Side chains and their effects in a minibinder for an acetyltransferase

The target is [ribosomal protein bS18]-alanine N-acetyltransferase from Propionibacteriaceae.

Target sequence: MSVPELDRARPDDLELVMELEEASFDPREQWSEGAWAEELHGHDRRVWVARSGAGEVLGVVSCRVVGDTADLHRVVVDSSVRRQGIGTALLTHALAGCRAAGARRMLLEVRADNAAALSVYRRLGFSEVDRRPGYYGRGSDAVVMRRRLEDDDD

Starting binder: NHEENLKKLEEQIEILKDIVEILEKIKEKRDSEEINEILESAEGAYDRRKKVYDEYKDDPEIFKKEFKKLNRSFKFLKKVYIEAIKEFLSQ

Modelled complex:
Amino acid sequence: MSVPELDRARPDDLELVMELEEASFDPREQWSEGAWAEELHGHDRRVWVARSGAGEVLGVVSCRVVGDTADLHRVVVDSSVRRQGIGTALLTHALAGCRAAGARRMLLEVRADNAAALSVYRRLGFSEVDRRPGYYGRGSDAVVMRRRLEDDDD
Amino acid sequence: NHEENLKKLEEQIEILKDIVEILEKIKEKRDSEEINEILESAEGAYDRRKKVYDEYKDDPEIFKKEFKKLNRSFKFLKKVYIEAIKEFLSQ
């Protein structure tokens, strides 16, 4: 099995990222093309893609870095290649990239009922710091998680 | 309809071909990482459209589906590439 390449996203990746988005989420939960375009073009954004050897986008991660805080905005992995470590590789790359950009912590919000994502984030060192009732709609709470990124320069 | 969609995609391909050629000329005079990144992106956008046209032009059902995806993003891509070209030429 070939190892996917992790690259900084380019503007034309919008088309492939939208295909991944539409294959991965129900229409009501999908980000719009405009939302992804803003992530891909925004100066404070850090967006990486995982590519197959054929150039397909197998996964994408988007972060925003403002000051010393990074926010993980979204991570999407093609269902056909899950359980191959692509999500972890993208997240690990994003953690390193945001730290290199000056972030000392990363925050994310995730559905409370997304046990798979919560498990991945916990393994990567995130912990729950808040919970927002109804954030995703009635009965759909968000969990806010945080991971520290700083070196221990004691 | 299919003939209209084919014509629209042909126009996008020609516009992107022109953009790539302009970026190549800019690169010949000044080679930079920023220019190369925009050029690679424009080449990718061109190649994807050319592939859809060449592979599906005779399959209207598949072509319509693939064209809808490409057409949706075209205005954004064109804006990004034109703005980048203007910035490069002003330097």

Every structure here is a prediction, and every statement about binding is inferred from those structures, never measured.

What do R48D and R49H do to the starting binder, our first reference? In its second helix, R48 forms salt bridges with target D12 and E15 and touches L16, while R49 also pairs with E15. The mutant is predicted to bind far more weakly. No reliable binding arrangement emerges, probably because positive charge is lost and an acid now faces acids.

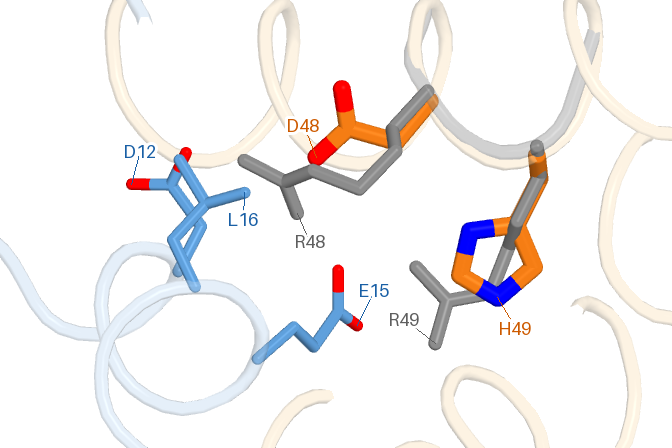
R48D and R49H overlaid on the reference pose near target D12, E15 and L16, with old side chains gray, new ones orange and target residues blue. These views use one predicted model apiece and draw its polar contacts as dashes; the text follows the consensus of the predictions, so the two can differ.

How about R48Q and R49Q, together with L77V in the third helix, where the leucine rests against target P11 and D12? Together they are predicted to be very harmful. The binder cannot be placed with confidence. Glutamine can hydrogen-bond but forms no salt bridge, and valine may fall short of P11.

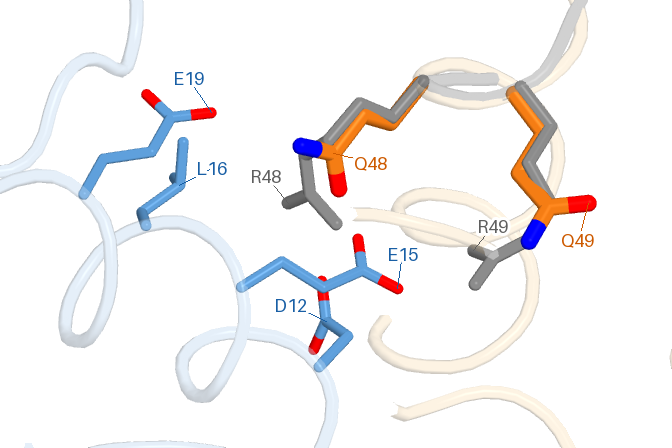
R48Q and R49Q overlaid on the reference pose near target D12, E15, L16 and E19.

What follows from A45E and F76Q? Binder A45 grazes target D12, while F76 lies against P11, L14, A37 and H41. The modelled interaction gets weaker, and the pose is uncertain. Glutamine probably suits that largely nonpolar patch poorly, and E45 may repel D12.

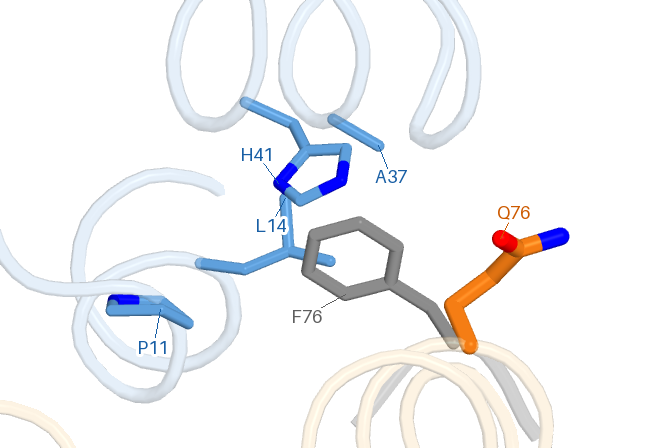
F76Q overlaid on the reference pose near target P11, L14, A37 and H41.

Now consider R49W, L70F and Y81W: what do bigger rings do? Binder R49 pairs with target E15, L70 brushes that same glutamate, and Y81 brushes D12. Binding is predicted to be much weaker, with no dependable pose. Tryptophan cannot replace the arginine's charge, and the added bulk may crowd the interface.

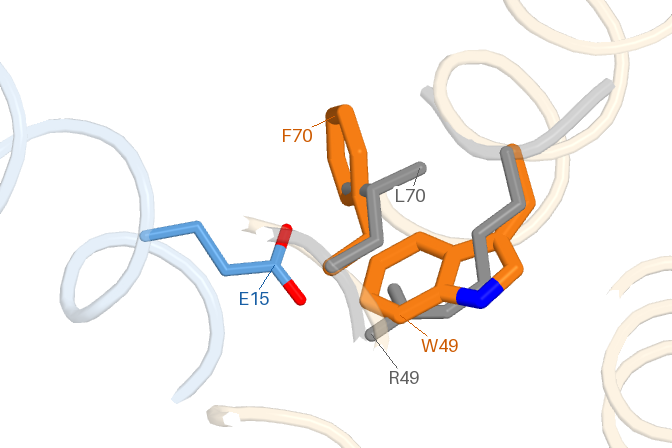
R49W and L70F overlaid on the reference pose near target E15.

What about D18N in the first helix and F74Y in the third, where neither residue keeps contact with the target? This mutant is predicted to bind more tightly and becomes the reference. The new residues also stay clear, so contacts do not explain the gain.

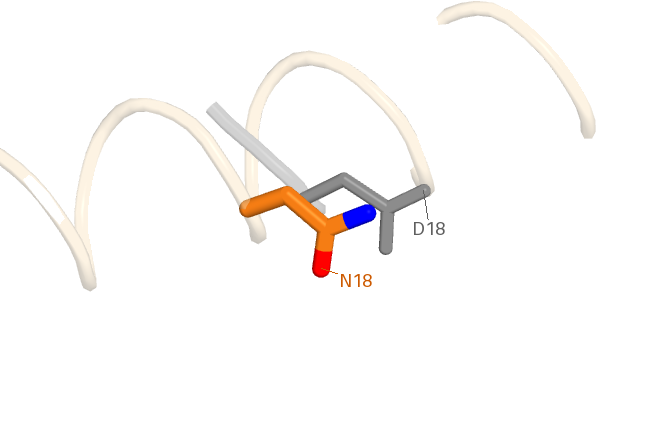
D18N, with no target residue close enough to draw.

Where do S41G, A45S and E83D take us? Binder S41 touches target R10 and hydrogen-bonds to both the side chain and backbone of D12. A45 skims D12, and E83 skims H41. The modelled interaction gets far weaker, leaving the binder's position unresolved. Glycine lacks the serine hydroxyl and may loosen the helix, though the other substitutions could contribute.

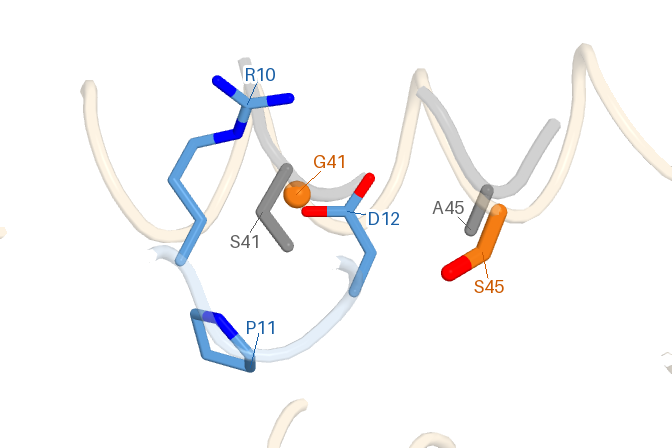
S41G and A45S overlaid on the reference pose near target R10, P11 and D12.

How does the binder respond to E40D, R48K and K69N? E40 lightly touches target R10, R48 engages D12, E15 and L16, and K69 now forms a salt bridge with E19. The set is predicted to be very harmful, and no trustworthy complex forms. Lysine keeps the charge but may miss arginine's spread of hydrogen bonds, while N69 gives up a charge altogether.

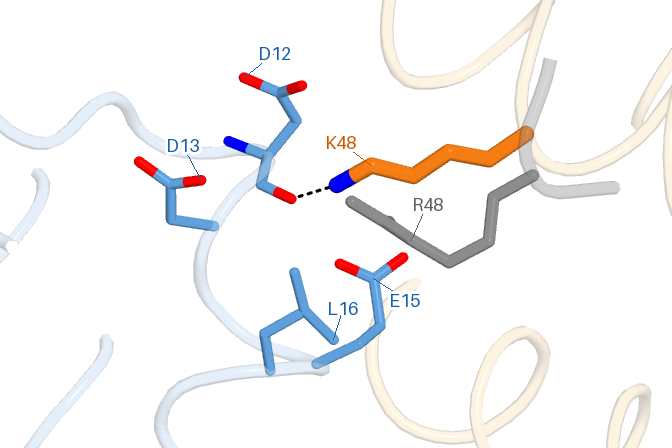
R48K near target D12, D13, E15 and L16.

What would you expect of L6K, E40A and I82T? Of the old residues, only E40 reaches the target, just grazing R10. The modelled interaction gets stronger, and we carry all three forward. A40 still grazes R10, and K6 and T82 make no lasting contact, so the interface offers no clear explanation.

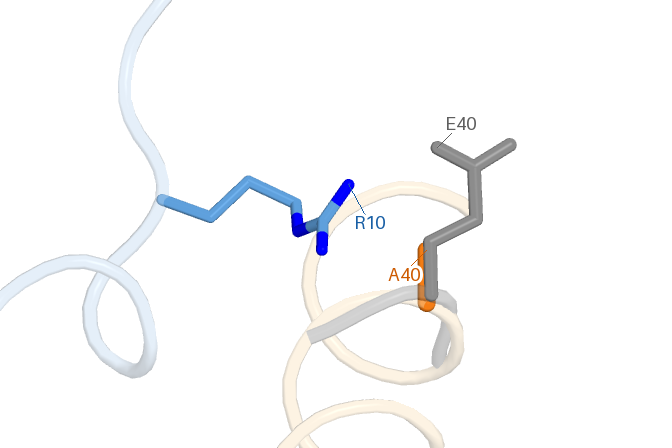
E40A near target R10.

And A40F with F76L? The alanine sits at the edge of target R10, and the phenylalanine covers P11, L14, A37 and H41. The mutant is predicted to bind much more weakly, without a credible pose. Leucine is nonpolar but may cover the patch less well than a flat ring, or F40 may crowd R10.

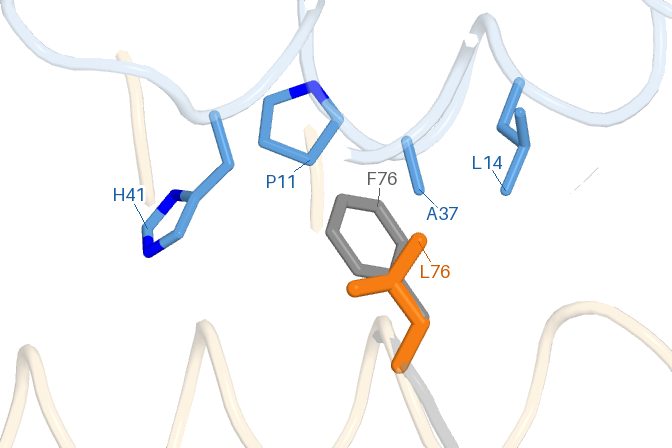
F76L overlaid on the reference pose near target P11, L14, A37 and H41.

What happens with A45Q, L70N and E83Y? The old residues make only glancing contact with target D12, E15 and H41, respectively. The predicted effect is severely harmful, and the binder finds no convincing placement. Such light contacts explain little, although glutamine and tyrosine may need more room than is available.

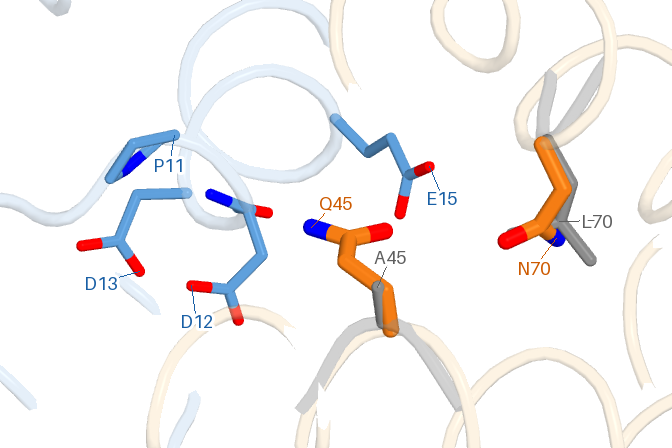
A45Q and L70N overlaid on the reference pose near target P11, D12, D13 and E15.

Suppose we make K69A, L70D and L77D: what then? Binder K69 pairs with target E19, L70 brushes E15, and L77 leans on P11 and D12. The modelled interaction gets much weaker, with no reliable docking. The new aspartates would face an acidic surface, so repulsion and lost nonpolar contact are both plausible causes.

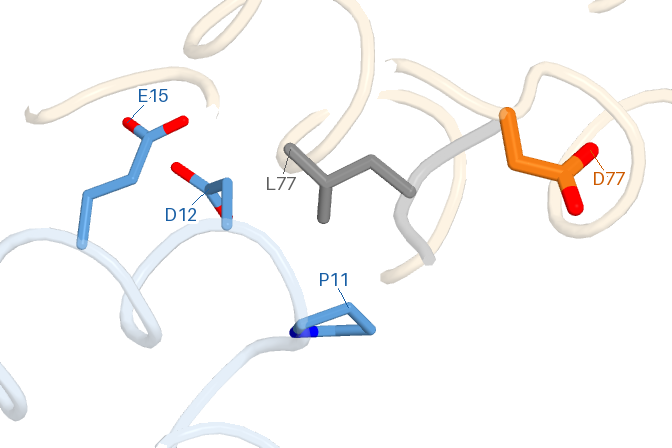
L77D overlaid on the reference pose near target P11, D12 and E15.

How do E37D and F76W fare? Binder E37 just reaches target R10, and F76 sits on the patch of P11, L14, A37 and H41. The pair is predicted to be helpful and joins the reference. Both new residues keep the same partners. Tryptophan's broader ring may cover the patch better, but its effect cannot be separated from that of D37.

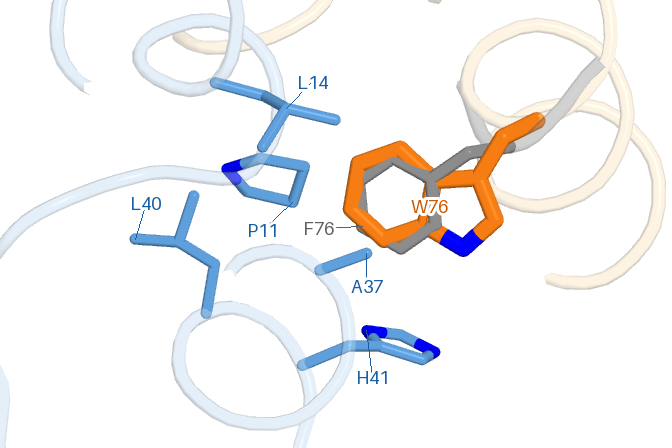
F76W near target P11, L14, A37, L40 and H41.

What if W76F is combined with L16F and I22E? W76 occupies that same patch, while binder L16 and I22, in the first helix, have no stable target contact. This mutant is predicted to bind more weakly. F76 keeps the tryptophan's partners, F16 and E22 stay off the target, and binder S73 gains a backbone hydrogen bond with target E33. The result fits a preference for tryptophan, though the other substitutions could disturb the binder's fold.

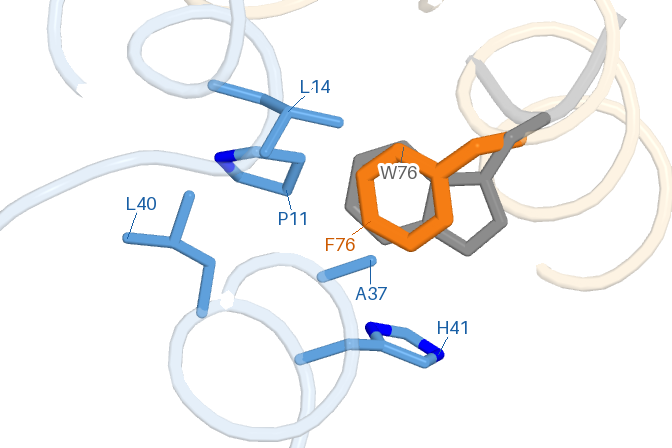
W76F near target P11, L14, A37, L40 and H41.

What do the charge reversals E4K, E55K and E66K bring? None of these glutamates holds a contact in the reference, although E66 lay near target E19 in the starting binder. The modelled interaction gets stronger, making this the new reference. The lysines form no persistent contacts, and K69 even loses its salt bridge with E19. A more positive binder may simply suit this acidic surface.

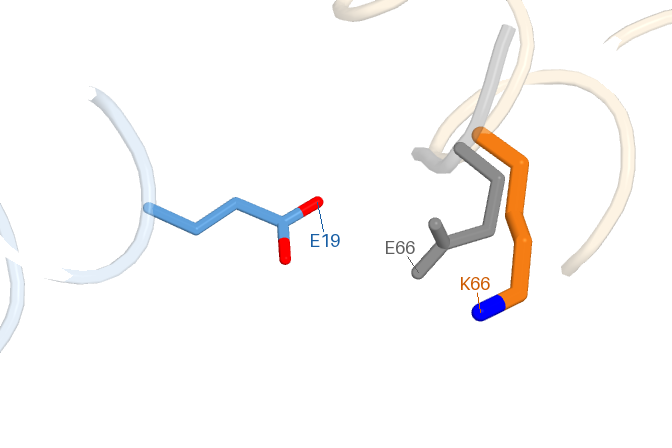
E66K near target E19.

What is the effect of E10Q and S73A? Binder E10 stays off the target, while S73 touches target E15 and hydrogen-bonds to it. These substitutions are predicted to be harmful. A73 still touches E15 but cannot make the hydrogen bond. That loss is the likelier cause, since Q10 remains out of contact.

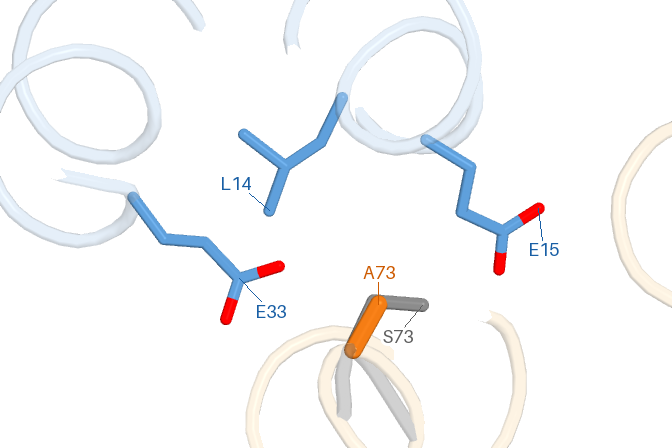
S73A near target L14, E15 and E33.

What comes of S41R, R72F and Y81F? Binder S41 hydrogen-bonds to target D12 beside R10 and P11, R72 forms salt bridges with E22 and E33, and Y81 skims D12. Binding is predicted to be far weaker, and the pose shifts. R41 pairs with D12 but sits near the positive R10, F72 lies against L14, E33 and A37, and F81 loses touch. Binder K69 now meets E22 and E33, while W76 slips off L14 and A37, and L77 off P11. The new contacts apparently cannot repay the lost polar bonds and disturbed packing.

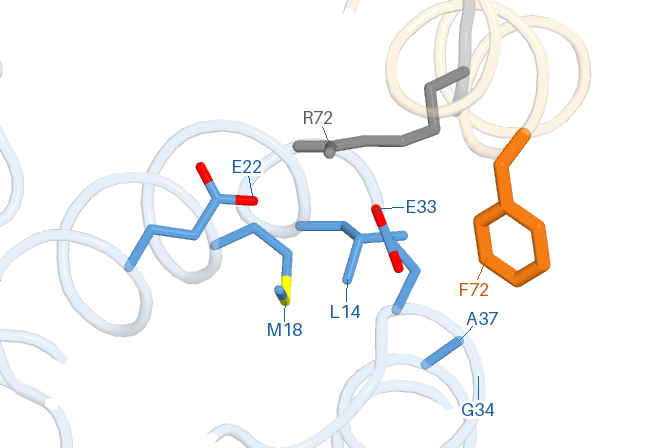
R72F near target L14, M18, E22, E33, G34 and A37.

And how do S73V and Y81N behave? The serine hydrogen-bonds to target E15, and the tyrosine lightly meets D12. The modelled interaction gets far weaker, and the arrangement becomes uncertain. Like alanine, valine has no hydroxyl for E15. Its branching, or the change at 81, may add to the cost.

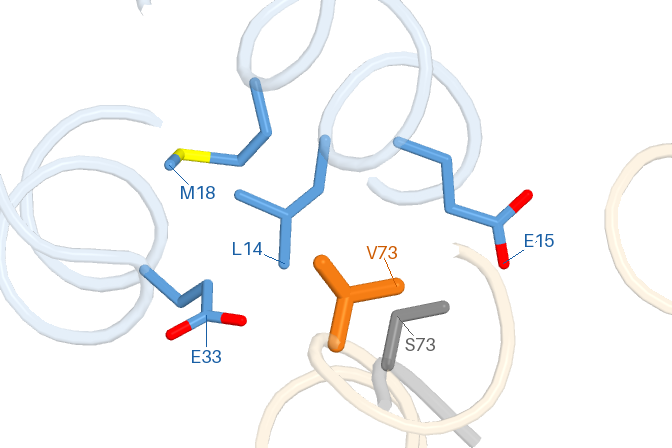
S73V near target L14, E15, M18 and E33.

The best design overall carries E4K, L6K, D18N, E37D, E40A, E55K, E66K, F74Y, F76W and I82T. It has a confidently modelled interface and is predicted to bind far more tightly than the starting binder.

Final binder: NHEKNKKKLEEQIEILKNIVEILEKIKEKRDSEEINDILASAEGAYDRRKKVYDKYKDDPEIFKKKFKKLNRSYKWLKKVYTEAIKEFLSQ

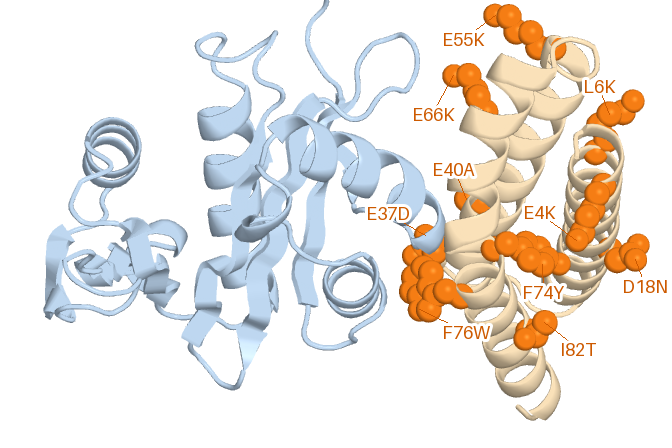
The final complex, with the target pale blue, the binder pale orange and side chains that differ from the start as orange spheres.

So what does this target want? Because substitutions always came in groups, each preference is an inference. The predictions favor arginines at binder positions 48 and 49 for target E15, and at 72 for E22 and E33. They favor small hydroxyl side chains at 41 and 73, where serines hydrogen-bond to D12 and E15. For the patch of P11, L14, A37 and H41, they favor an aromatic ring at 76, probably tryptophan, with nonpolar L77 and V80 alongside and a small A40 against R10. Extra positive charge outside the interface may help too.

The predictions argue against placing acids opposite D12 and E15, replacing the arginines or serines, giving up the ring at 76, or adding bulk at lightly touching positions such as 40, 45 and 70.